The target is a lipoyl-binding domain-containing protein from Thermodesulfobacteriota.

Target sequence: MITLIQVPRHAAGLMNRVPKKIRRIILIEWLKKDGEPVDDGEPVVVLNTVKASIEMVSEASGHTFHLLKVGDRVVVGDILGVVADNRAEFLEYKKHNLNNLV

Starting minibinder sequence: GPVSILDYLSRLRVRLGGGRVLFTMSLADFLDFLDFLVEDLPDEFDPADFDRYFELPGVRPPPDSDAEPDPGAEEAARREIRRHLRRLRRLRQ

Modelled complex:
Amino acid sequence: MITLIQVPRHAAGLMNRVPKKIRRIILIEWLKKDGEPVDDGEPVVVLNTVKASIEMVSEASGHTFHLLKVGDRVVVGDILGVVADNRAEFLEYKKHNLNNLV
Amino acid sequence: GPVSILDYLSRLRVRLGGGRVLFTMSLADFLDFLDFLVEDLPDEFDPADFDRYFELPGVRPPPDSDAEPDPGAEEAARREIRRHLRRLRRLRQ
């Protein structure tokens, strides 16, 4: 099963009174390496905004796979990575879901 | 010099929307963030029961401060949060 790691909608509230030219959400750290096992509830990724640090946990058990890298600027709803059963499942996800984003 | 409770870092876990996301920001920024979050609360929410909607697992001095942790800081932060939520509820009416 694929479980998405997405920029949470609540991050929009952290931008509401930030001047547009300095609004940003940056992926600053992966707490799990690409392919690393993860349990439900374990921290996986840290994002920074101007106002806040955002730590997300896994919503499933499996293996963490990265789609974006440290330093990438992101927006609400962007998929940072996935939790999948194995790399074959992740590669199948990429094949069917990211061909339209190039 | 003295450090305002508003400069303390506040950790907030949001239960609204089903996600498990931990935010860390100053208390001042968190009070501002509540202006956004209050729209997800029931119209008749009770500010004294904000723990139904948020977890506040810790409050600490800013990392670049010489201040020692104030043992009353969590209660002071909770008091400021409840005061702010009471203000927001009045504005919704």

All structures and binding effects here are model predictions, and experiments might show something different.

## Mutant 1

In the binder's first strand, the Leu16 backbone hydrogen-bonds to target His10. In its second, Phe23 rests against target His10, Leu14 and Ile54. What do L16Y and F23T do together?

Result: The pair is predicted to destabilize the complex severely, and the starting design remains the parent. No reliable binding pose emerges. Threonine may be too small and polar for this hydrophobic patch, but either swap could be responsible.

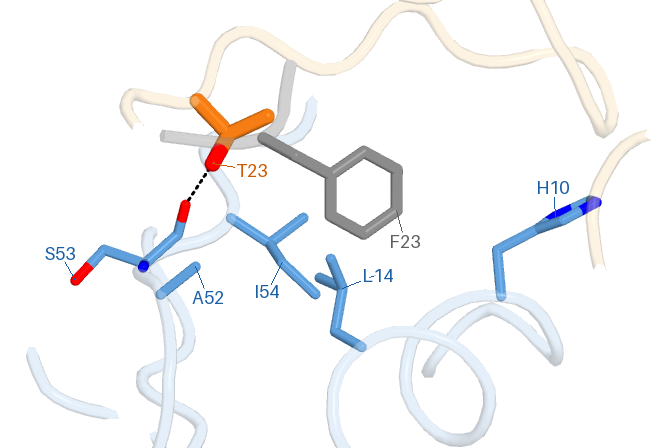
F23T near target His10, Leu14 and Ile54, with the old side chain gray, the new one orange and target residues blue. These views use one predicted model apiece and draw its polar contacts as dashes; the text counts only contacts that most of the models share.

## Mutant 2

Binder Leu41 lies in a loop and makes no lasting target contact. How does L41F fare?

Result: It is predicted to stabilize the complex and becomes the parent. Phe41 lies against target Arg9 and His10, probably because its broad ring reaches where leucine cannot. Elsewhere in the binder, Leu16 gains side-chain packing with His10 while Phe23 and Phe36 lose it, and Val21 shifts from target Pro8 to Ile54 and Met56.

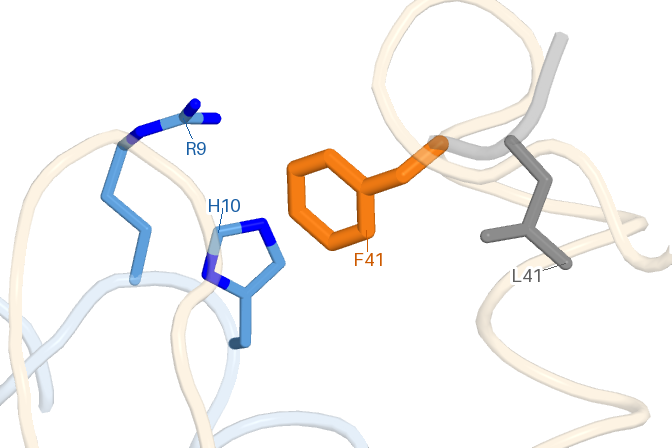
L41F beside target Arg9 and His10, with the old binder overlaid on the new pose.

## Mutant 3

Val21, in the binder's second strand, touches target Ile54 and Met56. What follows from V21F?

Result: The model predicts a less stable complex, so the parent stays. Phe21 keeps both contacts and adds target Pro8, which leaves the setback unexplained.

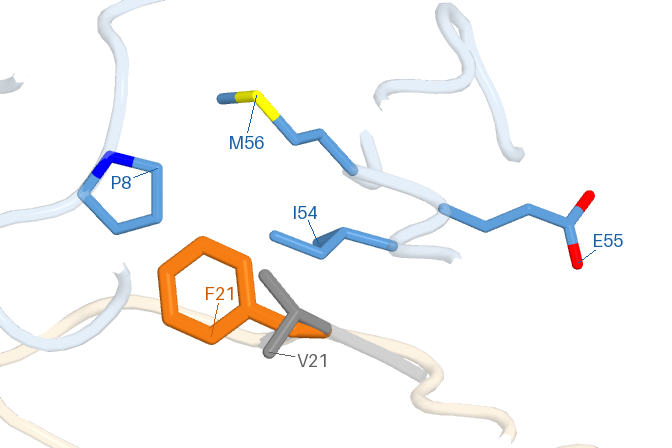
V21F with target Pro8, Ile54 and Met56.

## Mutant 4

Further along that strand, binder Met25 nestles against target Leu14 and Ala52. What is the effect of M25D?

Result: Strong destabilization is predicted, and the swap is dropped. The model cannot place the binder with confidence. Aspartate likely pays heavily for bringing a charge against nonpolar side chains.

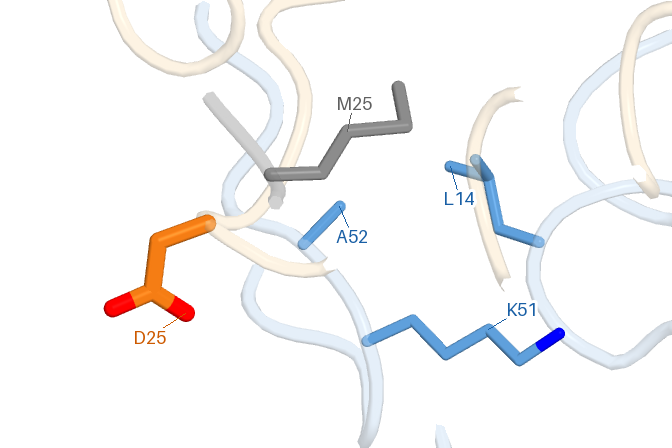
M25D overlaid on the parent's pose, near target Leu14, Lys51 and Ala52.

## Mutant 5

Binder Leu16 now leans on target His10. What does L16Y do alone?

Result: This swap is predicted to destabilize the complex greatly and is not kept. Tyr16 touches and hydrogen-bonds to His10, but binder Val21 loses target Ile54 and Met56, and binder Arg20 trades a backbone hydrogen bond to target Glu59 for one to Val57. The bulky ring may displace the neighboring strand, costing more than its new bond repays.

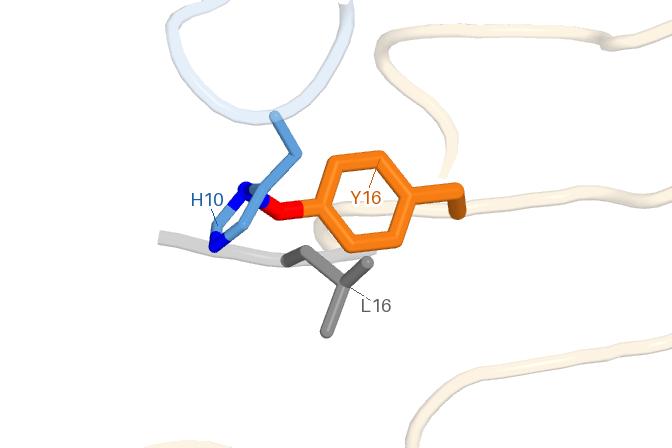
L16Y beside target His10, with the old binder overlaid on the new pose.

## Mutant 6

Binder Val21 contacts target Ile54 and Met56, while binder Met25 contacts Leu14 and Ala52. What happens when V21F is paired with M25L?

Result: Together they are predicted to stabilize the complex, and both pass into the new parent. Phe21 spans target Pro8, Ile54 and Met56, and Leu25 touches only Ala52. Since V21F alone is unfavorable, M25L makes the difference in this pairing, though the contacts do not show why.

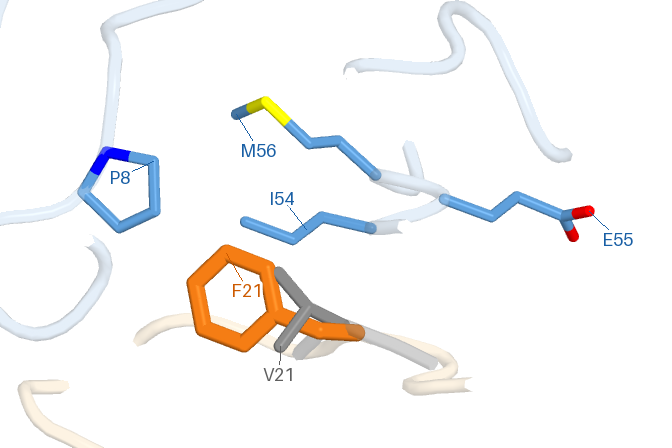
V21F among target Pro8, Ile54 and Met56.

## Mutant 7

Gly19, early in the binder's second strand, only grazes target Glu59. What does G19Q change?

Result: Predicted stability is about the same, and the parent is retained. Gln19 brushes target Gln6, Pro8, Met56 and Glu59, apparently too lightly to matter.

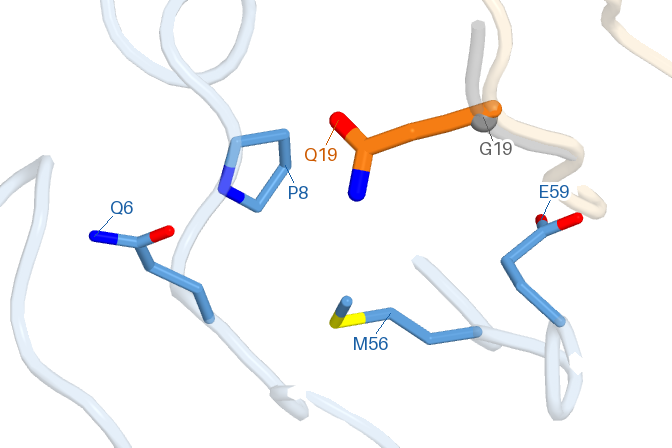
G19Q near target Gln6, Pro8, Met56 and Glu59.

## Mutant 8

Binder Leu22 pairs its backbone with target Glu55 and lies against that residue. Binder Phe23 touches Leu14 and Ile54, while loop residue Arg52 has no steady target partner. How do L22R, F23L and R52D fare?

Result: The trio is predicted to destabilize the complex and is set aside. Arg22 adds a salt bridge to Glu55, Leu23 keeps the old contacts, and Asp52 stays unengaged. Binder Asp35 loses its salt bridge to target Arg17, which may offset the new one, but no single swap can be blamed.

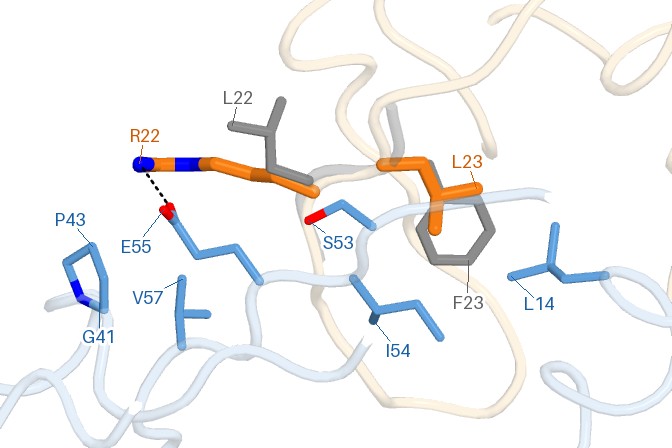
L22R and F23L with target Leu14, Ile54 and Glu55.

## Mutant 9

Binder Gly19 skims target Glu59, and Val38, in the binder's first helix, has no regular target contact. What comes of G19Q with V38S?

Result: The pair is predicted to leave stability essentially unchanged, so the parent stands. Gln19 only brushes target Gln6, Pro8 and Glu59, and Ser38 finds no partner, consistent with so little change.

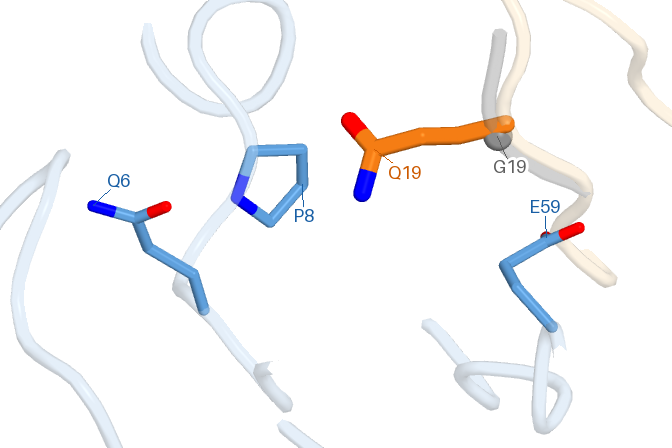
G19Q near target Gln6, Pro8 and Glu59.

## Mutant 10

Binder Gly19 lightly touches target Glu59, and Phe23 meets Leu14 and Ile54. Pro57, in the binder's third strand, makes no steady target contact. What do G19Q, F23L and P57E do?

Result: A more stable complex is predicted, and all three swaps enter the parent. Gln19 now hydrogen-bonds to the target Gln6 backbone and rests on Pro8. Leu23 keeps only Leu14, Glu57 stays unengaged, and binder Phe36 loses target Asn16. The better-seated glutamine may help, but G19Q alone is neutral, so the credit belongs to the combination.

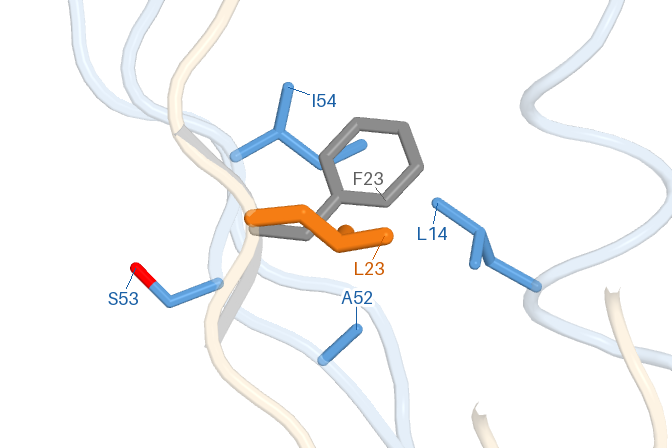
F23L with target Leu14, Ala52 and Ile54.

## Mutant 11

Binder Leu23 sits against target Leu14. What is expected of L23R?

Result: It is predicted to destabilize the complex sharply and is discarded. No dependable pose is found, probably because a long, charged side chain suits this hydrophobic spot poorly.

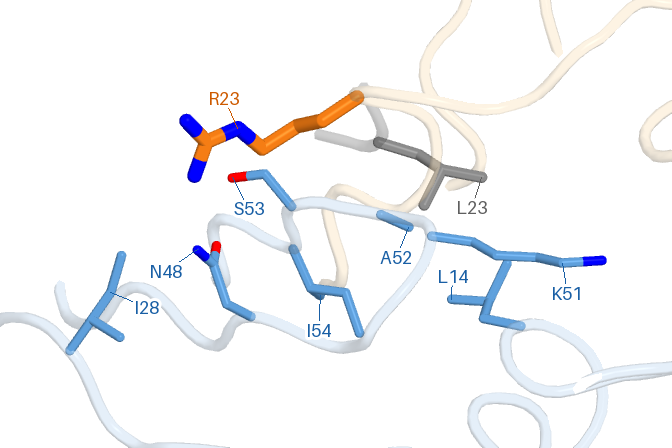
L23R overlaid on the parent's pose, near target Leu14, Ala52 and Ile54.

## Mutant 12

Binder Phe21 covers target Pro8, Ile54 and Met56. In the binder's first helix, Asp32 forms a salt bridge with target Arg17. How do F21M and D32N affect the complex?

Result: Little change in stability is predicted, and the parent carries on. Met21 retains Pro8 and Ile54, while Asn32 touches Arg17 without the charge pairing. Neither the ring nor this salt bridge appears essential.

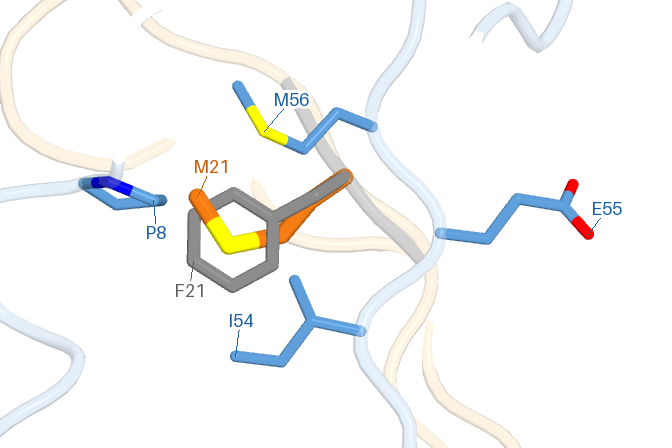
F21M with target Pro8, Ile54 and Met56.

## Mutant 13

Binder Leu16 contacts target His10, and loop residue Gly17 grazes Arg9 and His10. Binder Gln19 bonds to the target Gln6 backbone and touches Pro8. What follows from L16I, G17I and Q19M?

Result: These swaps are predicted to destabilize the complex greatly, and none is kept. Neither isoleucine holds a target contact, and Met19 moves to His10. Binder Arg20 loses its salt bridge and hydrogen bond to target Glu59, despite new contacts elsewhere. Branched side chains may distort the turn between the strands, though the individual effects cannot be separated.

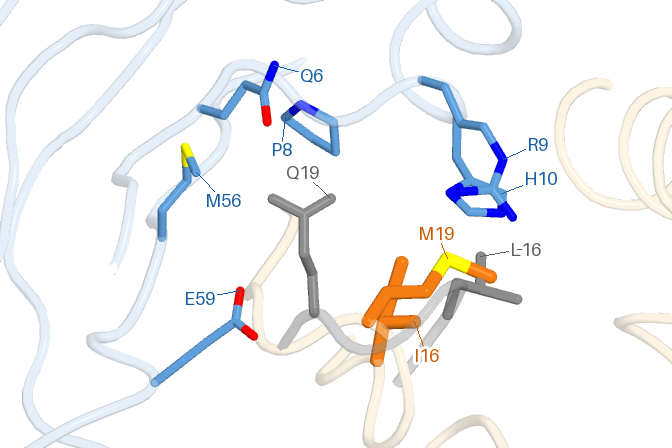
Q19M and L16I near target Gln6, Pro8, His10 and Glu59.

## Mutant 14

Leu12, in the binder's first strand, has no stable target contact. Binder Phe21 meets target Pro8, Ile54 and Met56, and Leu25 meets Ala52. What do L12V, F21V and L25M do?

Result: The complex is predicted to be about as stable as before, so the parent stays. Val12 remains unengaged, Val21 gives up Pro8, and Met25 regains Leu14 as binder Leu23 loses it. Binder Leu16 picks up Pro8, while Gln19 shifts to target Met56 and Val57. Neighbors seem to compensate for one another.

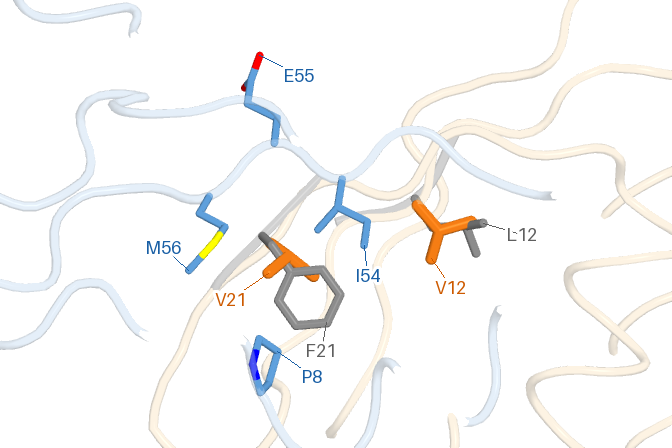
F21V and L12V, shown with target Pro8, Ile54 and Met56.

## Mutant 15

Binder Thr24 pairs its backbone with target Ser53. Phe36, in the binder's first helix, touches target His10, Ala12 and Gly13, and Phe41 touches Arg9 and His10. How do T24L, F36Y and F41H fare?

Result: A large loss of stability is predicted, and the mutant is dropped. Leu24 keeps the backbone pairing. Tyr36 hydrogen-bonds to His10 but loses Ala12, and His41 loses Arg9. Binder Phe33 and Leu37 also leave His10, and Leu25 leaves target Ala52. More polar rings may disrupt the packing around His10, although T24L could contribute.

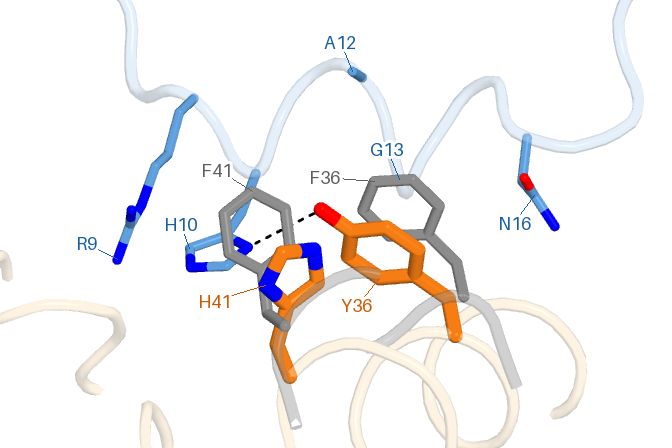
F36Y and F41H around target Arg9, His10, Ala12 and Gly13.

## Mutant 16

Binder Gln19 engages target Gln6 and Pro8, Leu25 touches Ala52, and Asp32 pairs with Arg17. What is the effect of Q19R, L25I and D32L?

Result: Predicted stability hardly moves, and the parent is retained. Arg19 hydrogen-bonds to Gln6, Ile25 keeps Ala52, and Leu32 only skims target Arg17 and Lys51. These positions appear to allow some variety.

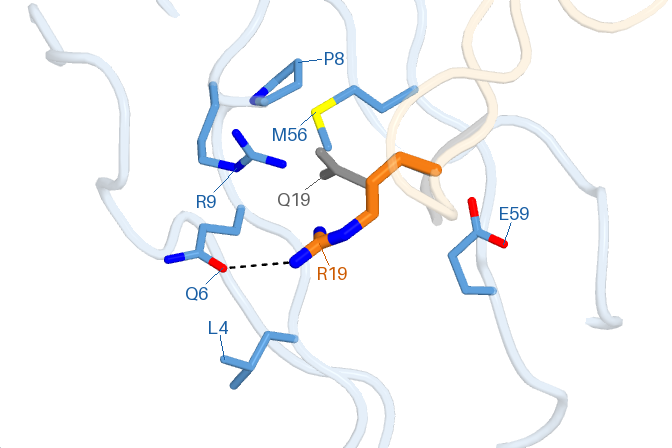
Q19R near target Gln6 and Pro8.

## What the predictions favor

The best design is mutant 10, which carries G19Q, V21F, F23L, M25L, L41F and P57E. It has a confidently modelled interface and is predicted to form a far more stable complex than the starting design.

Final sequence: GPVSILDYLSRLRVRLGGQRFLLTLSLADFLDFLDFLVEDFPDEFDPADFDRYFELEGVRPPPDSDAEPDPGAEEAARREIRRHLRRLRRLRQ

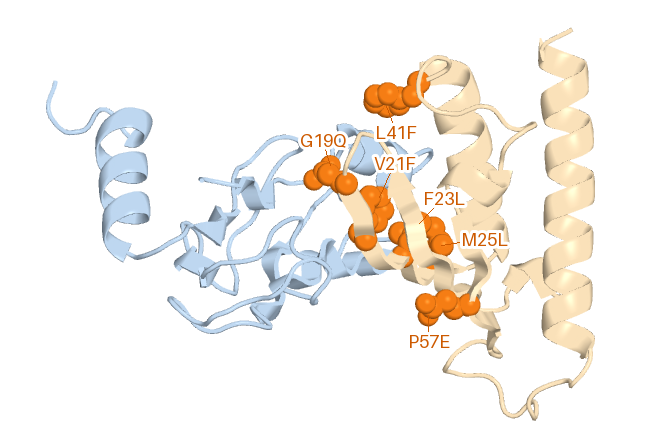
The final complex, with the target pale blue, the binder pale orange and side chains changed from the start as orange spheres.

The predictions favor a binder strand that pairs with the target's Ser53 to Val57 stretch through the backbones of Arg20, Leu22 and Thr24. Between these, positions 21, 23 and 25 suit hydrophobic side chains facing target Pro8, Leu14, Ala52, Ile54 and Met56. The best combination is Phe21, Leu23 and Leu25, though other nonpolar residues can serve, depending on their neighbors.

Around target His10, the model favors binder Leu16, Phe33, Phe36, Leu37 and Phe41. Phenylalanine at 41, which also reaches target Arg9, is the only swap predicted to help on its own.

Polar residues line the edges: binder Arg20 pairs with target Asp40 and Glu59, Asp29 with Lys51, Asp32 with Arg17, and Glu44 with Arg9, while Gln19 bonds to Gln6. Of these, positions 19 and 32 tolerate substitution.

The predictions argue against arginine at binder position 23, aspartate at 25 and tyrosine at 16. Less certainly, they discourage branched residues at 16 and 17 and more polar rings at 36 and 41. An added hydrogen bond or salt bridge is no guarantee of better predicted binding, especially when the surrounding contacts suffer.